Student: The target is an HNH nuclease domain-containing protein: MIGRPKWGGQVAKTLTSLTLATYGRVCHLCGRPGASTADHVIPRSRGGRDALDNLRPAHLSCNQSRGDMTLDEWFASHPLPSVVDLAPSRDW

The starting antibody Fv, numbered sequentially along its heavy (HC) and light (LC) chains, is: VH: QVQLVQSGAEVKKPGASVKVSCKAFGYTFTDYFIHWVRQAPGQGLEWVGWINPDNGNTRYAQKFQGRVTMTRDTSISTAYMELSRLRSDDTAVYYCARGSSRHLLGGLDYWGQGTMVTVSS VL: DIQMTQSPSSVSASVGDRVTIACQASQSVESFLNWYQQRPGKAPQLLIYKRSNLQSGVPSRFSGSGSGTDFTLTINSLQPEDFATYYCQQDLMLPLTFGGGTKLEIK

Co-folded model of the target and the binder:
């Protein structure tokens, strides 16, 4: 992305704060509380935008470990806890 | 058992506002986002936005920005959607639906019964 | 915004048939694709989340497959209660977007 500002500084700080305020502090990469960073759903290296729609809460360590993996690549080796454990059963 | 129960049908004139309620039962209300999705007669589904009931923060689809306000009252486990400056093309069934607050992997797993909002002169 | 396109817009089939419904995204949604069933006059109901996971209580005759931009919902051995409209929906990115729907009519 020619001409694209680096992710950092006041823009990143503002978007991180907004991301945590909007989505909460549960890390979308590991499912545990304590998220303090915003992770790009589609990584910047893959053309992901710096926008709230493309940002989710993450621990710094999870964010760094993910690098530029797709979410499918990440979860293949880092499965989240079962949805059943996090949500009540549906009455069908 | 999880259930979302919505307020009754509304008939409004152009320019008015409508406020639809969605009361949650059978789960911890603040653990899950509440989404609003509408469906015009004979048409498909259109996402309006969501609210995080834990902190009250919201995200709206661009076409509704400036006309929609989503709120909640955690003491009665109820979410609200208010749509202002109504016009005839806002006529639709408005659904509330539960989504995950932790990640995107659960879909919209429980839906209210829908609230018909009719806007006519 | 990620546009979701479903095909066909309608299909007629007999009880016992195998039916497939296609959904295409305008850009990759990875595996973050859900399917809903909406019976006439009712709210939508989640059938499948994250491409292929059956929601609790959904009959095993329903299955989902695909990835990236191309997804398929399959109903094996169609039953009379499967007369409904089916919607795909991506939840990788906001805004959440739905396909236009596929109406399944029983012959």
């Amino acid at each position: 992305m020619i001409g694209r500002p680096k992710w950092g500084g006041q823009v990143a700080k503002t978007l991180t704060s907004l991301t945590l305020a909007t989505y909460g502090r549960v890390c979308h990469l590991c499912g545990r509380p304590g998220a303090s960073t915003a992770d790009h759903v589609i990584p910047r290296s893959r053309g992901g935008r710096d926008a709230l729609d493309n940002l989710r809460p993450a621990h710094l360590s999870c964010n760094q470990s993910r690098g530029d993996m797709t979410l499918d690549e990440w979860f293949a080796s880092h499965p989240l806890p079962s949805v059943v454990d996090l949500a009540p059963s549906r009455d069908w | 058992q999880v259930q979302l129960v919505q307020s009754g049908a509304e008939v409004k004139k152009p320019g008015a506002s409508v406020k639809v309620s969605c009361k949650a039962f059978g789960y911890t209300f603040t653990d899950y986002f509440i989404h609003w999705v509408r469906q015009a007669p004979g048409q498909g589904l259109e996402w309006v936005g969501w609210i995080n009931p834990d902190n009250g923060n919201t995200r709206y689809a661009q076409k509704f920005q400036g006309r929609v306000t989503m709120t909640r009252d955690t003491s009665i486990s109820t979410a609200y959607m208010e749509l202002s400056r109504l016009r005839s093309d806002d006529t639709a069934v408005y659904y509330c639906a539960r989504g995950s607050s932790r990640h995107l992997l659960g879909g919209l797993d429980y839906w209210g019964q829908g609230t018909m909002v009719t806007v006519s002169s | 915004d990620i546009q979701m396109t479903q095909s066909p817009s309608s299909v007629s089939a007999s009880v016992g048939d195998r039916v497939t419904i296609a959904c295409q995204a305008s850009q990759s949604v990875e595996s973050f694709l859900n399917w809903y069933q909406q019976r006439p006059g009712k709210a939508p109901q989640l059938l499948i989340y994250k491409r292929s996971n059956l929601q609790s209580g959904v009959p095993s005759r329903f299955s989902g497959s695909g990835s990236g931009t191309d997804f398929t919902l399959t109903i094996n051995s169609l039953q009379p209660e499967d007369f409904a409209t089916y919607y795909c929906q991506q939840d990788l990115m906001l805004p959440l977007t739905f396909g236009g729907g596929t109406k399944l009519e029983i012959k």

All structures and binding outcomes here are computer predictions, not measurements.

What does HC Leu105 to Tyr do?

Tutor: The modelled interface improves, and this mutant becomes the parent. In CDR-H3, leucine rests against target Leu80, whereas tyrosine hydrogen-bonds to target His28 and packs against His28, Leu71 and Phe75. Its ring and hydroxyl may suit that partly polar patch, but the pose also shifts, so the cause is uncertain.

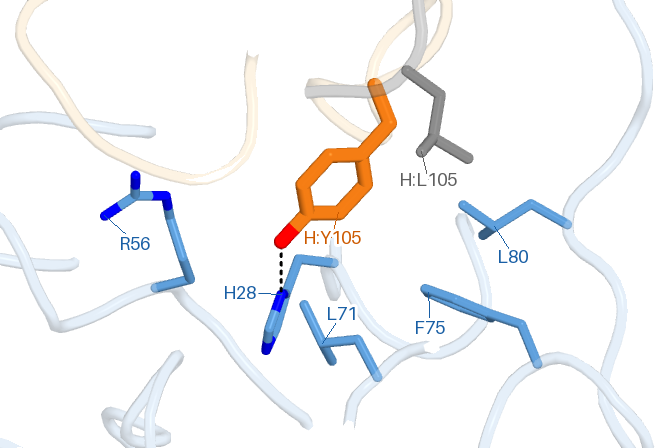
HC Leu105 (gray) to Tyr (orange), with target His28, Leu71, Phe75 and Leu80 in blue. These views use one predicted model apiece and draw its polar contacts as dashes; only those that persist from model to model count as bonds in the text.

Student: And LC Ser56 to Arg?

Tutor: Predicted binding hardly changes, so the parent stays. This CDR-L2 serine only grazes the target around Asp85. Arginine brings its positive charge near target Arg90 and the pose shifts, without evident cost.

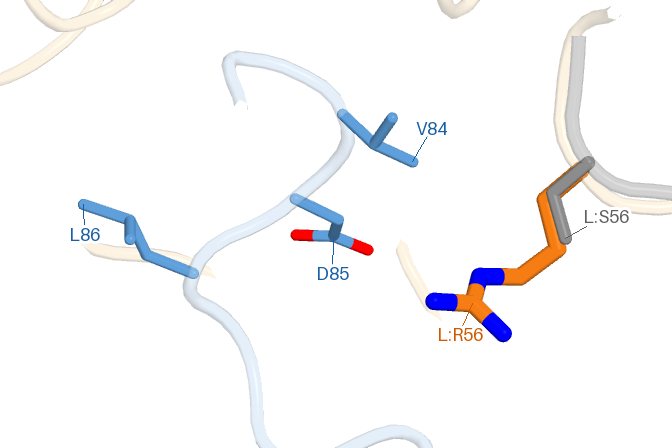
LC Ser56 to Arg, with target Val84, Asp85 and Leu86.

Student: What about HC Asn55 to Glu?

Tutor: It is computed to be neutral and is not kept. In CDR-H2, a hydrogen bond to the target backbone moves from Ala21 to Arg25, and glutamate lies against target Gly24. It looks like an even trade.

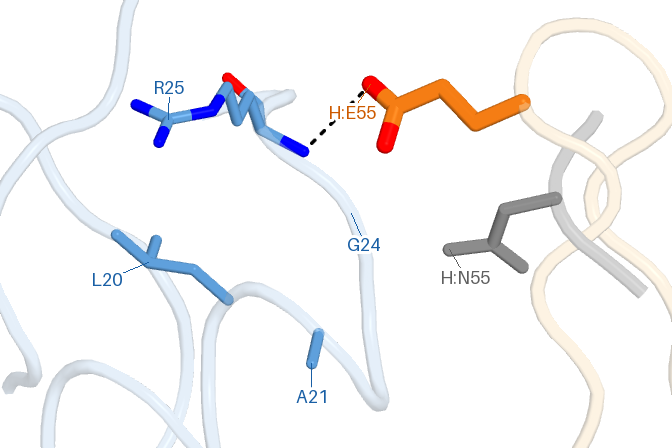
HC Asn55 to Glu, with target Ala21, Gly24 and Arg25.

Student: How does LC Ser31 to Arg fare?

Tutor: It is predicted to diminish binding. This CDR-L1 serine hydrogen-bonds to target Asp72 through both backbone and side chain. Arginine forms a salt bridge there, but the pose shifts and HC Tyr110 loses target Ala87 and Ser89. Accommodating the long side chain may cost more than the charge pair returns.

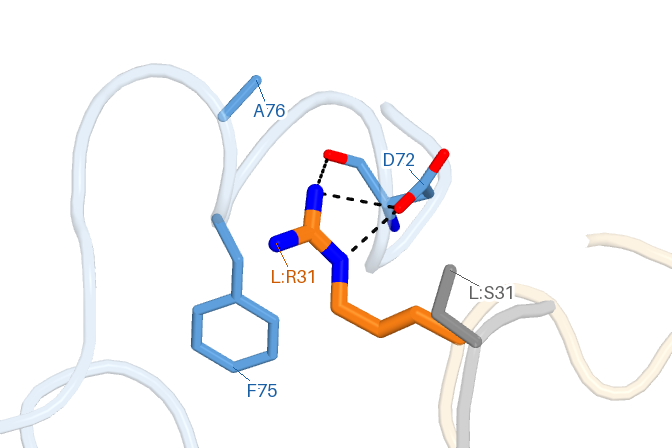
LC Ser31 to Arg, with target Asp72, Phe75 and Ala76.

Student: What happens with HC Phe33 to Asn?

Tutor: The modelled interface deteriorates. The CDR-H1 phenylalanine sits against target Tyr23, while the smaller, polar asparagine finds no lasting partner. Lost aromatic packing is the likely reason.

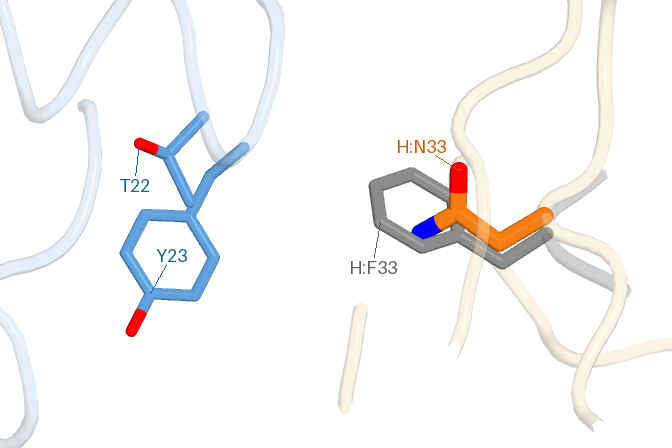
HC Phe33 to Asn, with target Thr22 and Tyr23.

Student: And LC Ser31 to Asn?

Tutor: That is computed to be strongly unfavorable. Asparagine still hydrogen-bonds to target Asp72, but the bond from its backbone disappears, as does the LC Lys50 salt bridge to that aspartate. Together with the arginine mutant, this suggests that serine's small size matters.

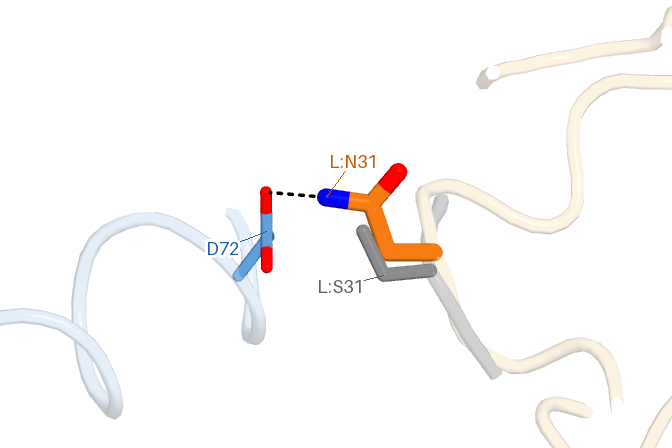
LC Ser31 to Asn, with target Asp72.

Student: What does LC Tyr49 to Leu do?

Tutor: The modelled interface is about as good, and tyrosine stays. This framework residue has no stable target contact in the parent, and leucine merely brushes target Val83.

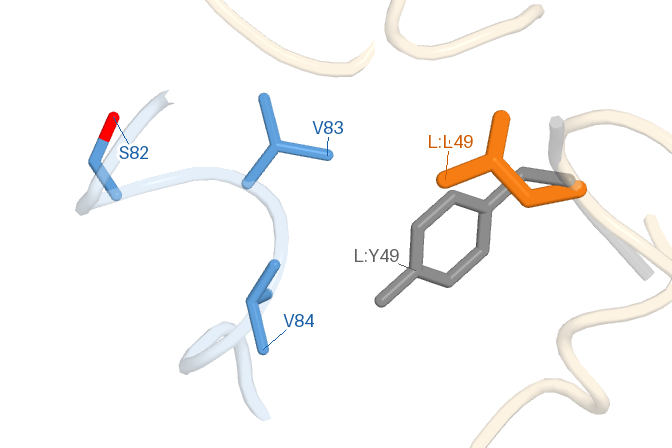
LC Tyr49 to Leu, with target Ser82, Val83 and Val84.

Student: How about LC Glu30 to Trp?

Tutor: Binding is predicted to diminish. Despite the nearby negative charge of target Asp72, this CDR-L1 glutamate hydrogen-bonds to the backbone of target Leu71 and Asp72. Tryptophan adds packing against target Val41 and Ile42 but gives up those bonds, which appear to be worth more.

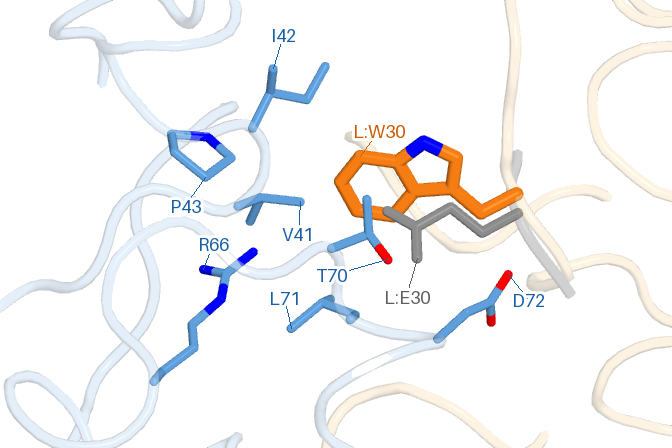
LC Glu30 to Trp, with target Val41, Ile42, Thr70, Leu71 and Asp72.

Student: And LC Leu92 to Glu?

Tutor: This mutation is computed to be unfavorable. In CDR-L3, either residue touches target Val41 and bonds through its backbone to target Arg56, so the local contacts do not explain the result. Placing a charge beside a nonpolar valine may be the cost.

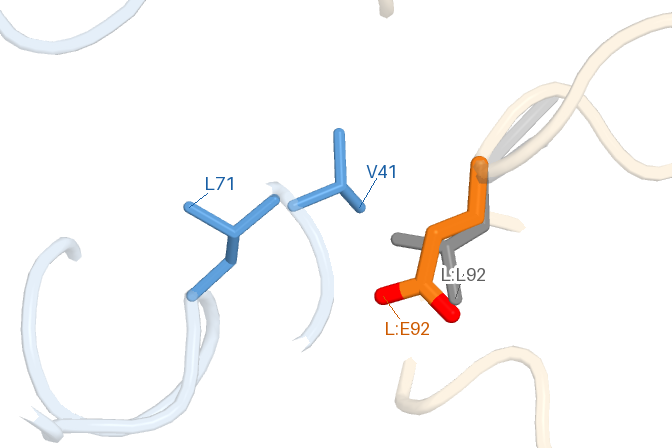
LC Leu92 to Glu, with target Val41 and Leu71.

Student: What about its neighbor, LC Met93 to Leu?

Tutor: It is predicted to boost binding and is carried into the parent. Methionine contacts target Val41 and Asn54. Leucine keeps both and adds target Ile42, which LC Leu92 now reaches too. The branched side chain probably fits this hydrophobic patch more snugly.

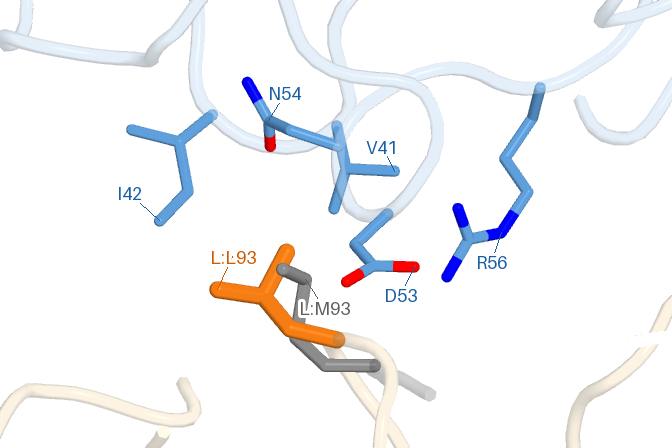
LC Met93 to Leu, with target Val41, Ile42 and Asn54.

Student: What comes of HC Asp54 to Val?

Tutor: Predicted binding stays level, and the parent stands. Neither residue at this CDR-H2 position holds a target contact, which may be why removing the charge matters little.

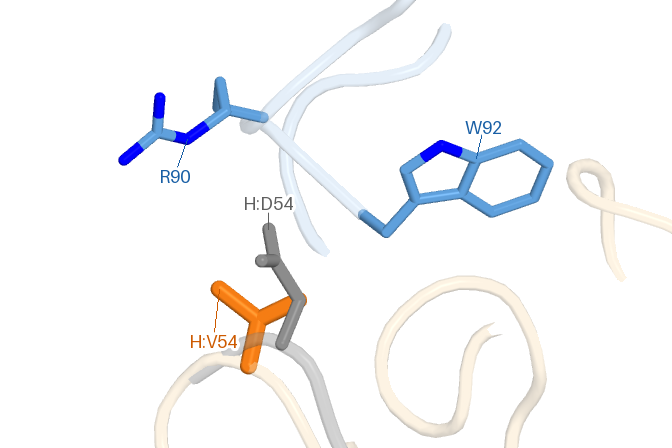
HC Asp54 to Val, with target Arg90 and Trp92.

Student: And LC Leu93 to Tyr?

Tutor: The modelled interface deteriorates sharply. Tyrosine keeps target Val41 but loses Ile42 and Asn54, and HC Tyr105 comes away from target Leu71. The rigid ring is probably too bulky for a space that accepts leucine or methionine.

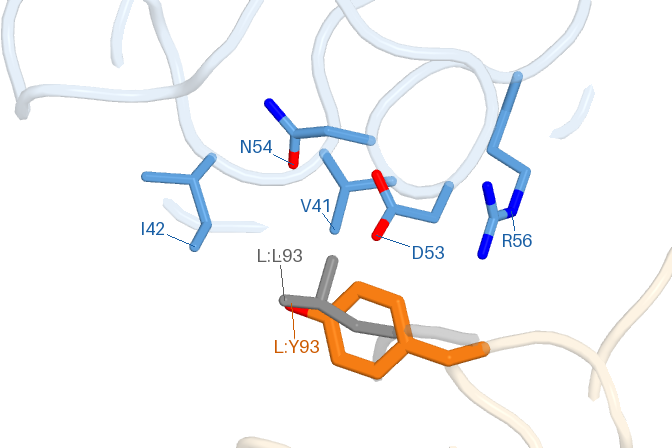
LC Leu93 to Tyr, with target Val41, Ile42 and Asn54.

Student: How does HC Tyr105 to Thr fare?

Tutor: It is computed to make little difference, so tyrosine remains. Threonine gives up the hydrogen bond to target His28 and the packing against His28 and Leu71, with no steady replacement. The contacts do not explain this tolerance, which cautions against crediting the earlier gain to tyrosine's own interactions.

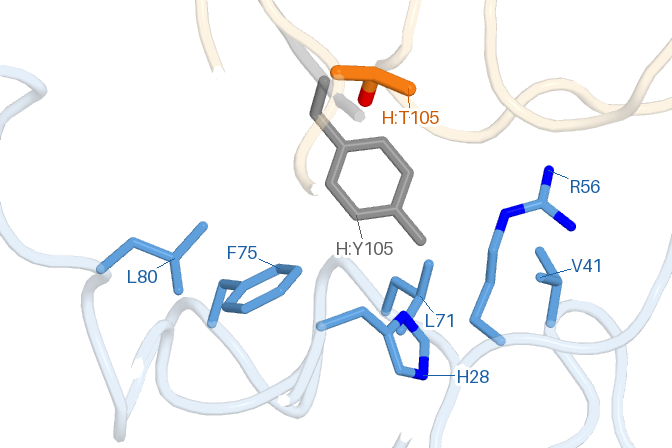
HC Tyr105 to Thr, with target His28, Leu71 and Phe75.

Student: What about HC Asn57 to Gly?

Tutor: The mutation is computed to be favorable, giving a new parent. The CDR-H2 asparagine bonds to the backbone of target Ala21 and packs against Ala21 and Thr22, which glycine only skims. However, HC Asn52 gains a hydrogen bond to the backbone of target Tyr23, so removing the side chain may let the loop settle better.

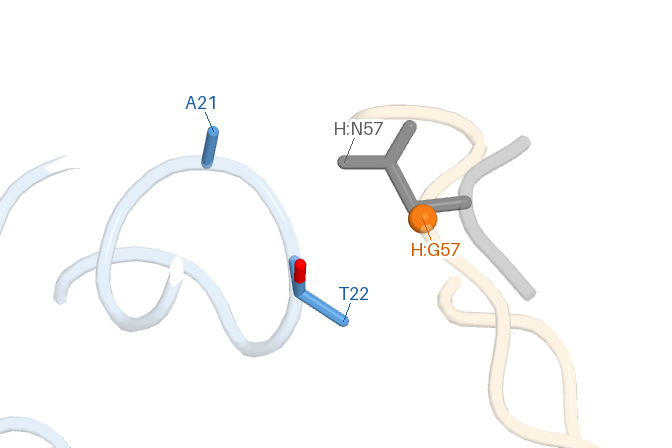
HC Asn57 to Gly, with target Ala21 and Thr22.

Student: And LC Gln55 to Tyr?

Tutor: No real change in binding is predicted, and glutamine stays. It makes only glancing contact from CDR-L2 with target Asp85, and tyrosine makes none that persists.

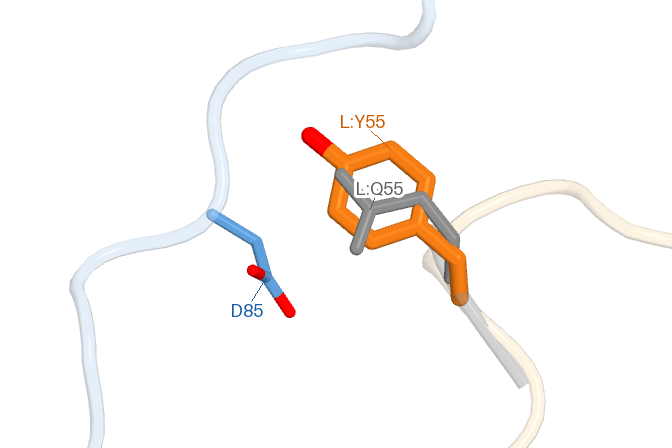
LC Gln55 to Tyr, with target Asp85.

Student: What does HC Gly57 to Ser do?

Tutor: It is predicted to diminish binding, even though serine turns glycine's light touch into packing against target Thr22 and a hydrogen bond to its backbone. Both serine and asparagine trail glycine, suggesting that space or backbone freedom matters more here than direct contact.

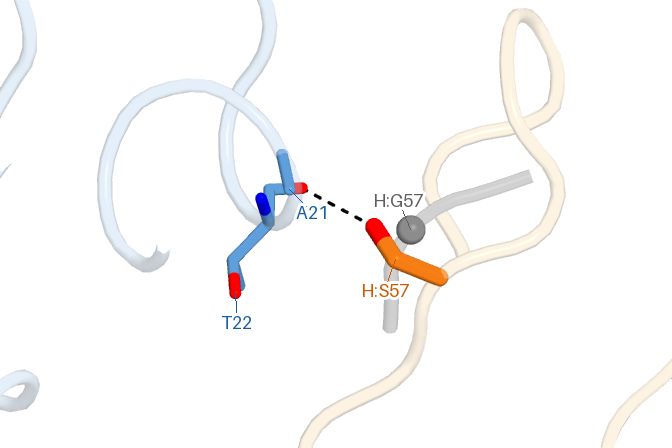
HC Gly57 to Ser, with target Ala21 and Thr22.

Student: How about HC His103 to Arg?

Tutor: The modelled interface holds steady, and the parent is retained. Both residues lean on target Leu80 from CDR-H3. The longer arginine also reaches target Gly31, to no clear benefit.

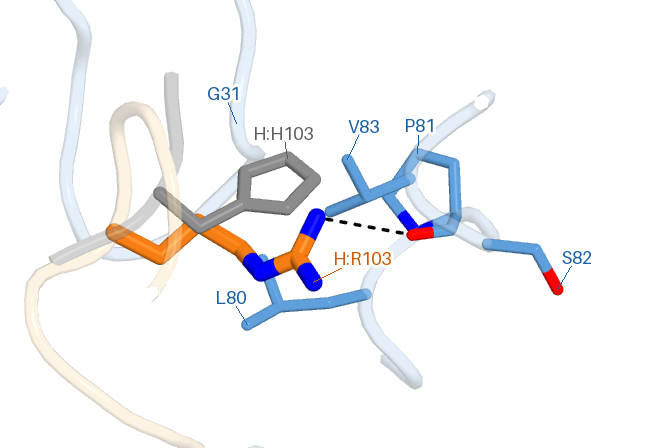
HC His103 to Arg, with target Gly31 and Leu80.

Student: And LC Ser56 to Gly?

Tutor: It is computed to be neutral and is not adopted. In this parent serine rests against target Asp85, a contact glycine loses. Since arginine is also tolerated, this side chain seems to contribute little.

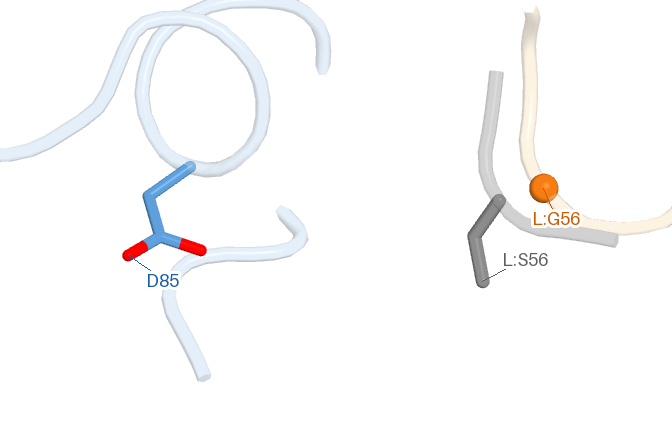
LC Ser56 to Gly, with target Asp85.

Student: Which design comes out best overall?

Tutor: The one combining HC Leu105 to Tyr, LC Met93 to Leu and HC Asn57 to Gly. Its modelled interface is greatly improved over the start and is predicted with confidence. Its sequence is: VH: QVQLVQSGAEVKKPGASVKVSCKAFGYTFTDYFIHWVRQAPGQGLEWVGWINPDNGGTRYAQKFQGRVTMTRDTSISTAYMELSRLRSDDTAVYYCARGSSRHLYGGLDYWGQGTMVTVSS VL: DIQMTQSPSSVSASVGDRVTIACQASQSVESFLNWYQQRPGKAPQLLIYKRSNLQSGVPSRFSGSGSGTDFTLTINSLQPEDFATYYCQQDLLLPLTFGGGTKLEIK

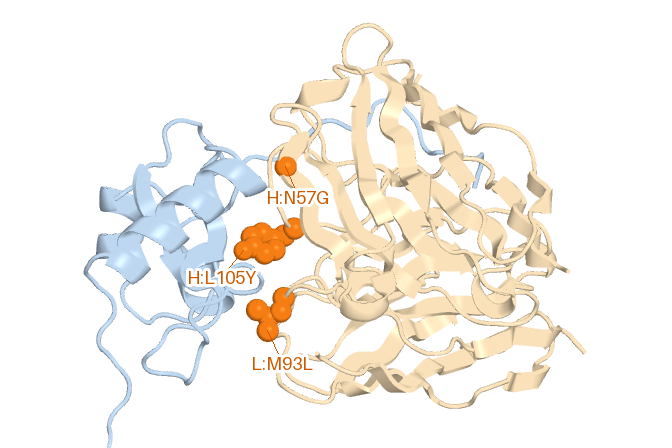
The whole final complex, with the target pale blue, the binder pale orange and side chains that differ from the start as orange spheres.

Student: So what does this target want from a binder?

Tutor: Around target Leu71 and Asp72, the predictions favor hydrogen bonding from LC Glu30 and a small LC Ser31. Beside target Val41 and Ile42, they favor leucines at LC 92 and 93. Along target Ala21 through Tyr23, they favor an aromatic ring at HC 33 and glycine at HC 57, with HC Asn52 and Asn55 bonding to the target backbone. At HC 105, tyrosine is preferred to leucine, although threonine does about as well as tyrosine.

The final model also places HC Trp50 against target Tyr23, HC Arg59 in a salt bridge with target Asp53, LC Phe32 against target Phe75, and the LC framework against target Arg90 and Trp92, but no mutant tests those binder residues directly.

HC 54, 55 and 103 and LC 49, 55 and 56 tolerate the mutations tried. The predictions argue against tryptophan at LC 30, larger residues at LC 31, a negative charge at LC 92, a bulky ring at LC 93, losing the ring at HC 33 and restoring a side chain at HC 57, even where the change offers a new salt bridge or hydrogen bond.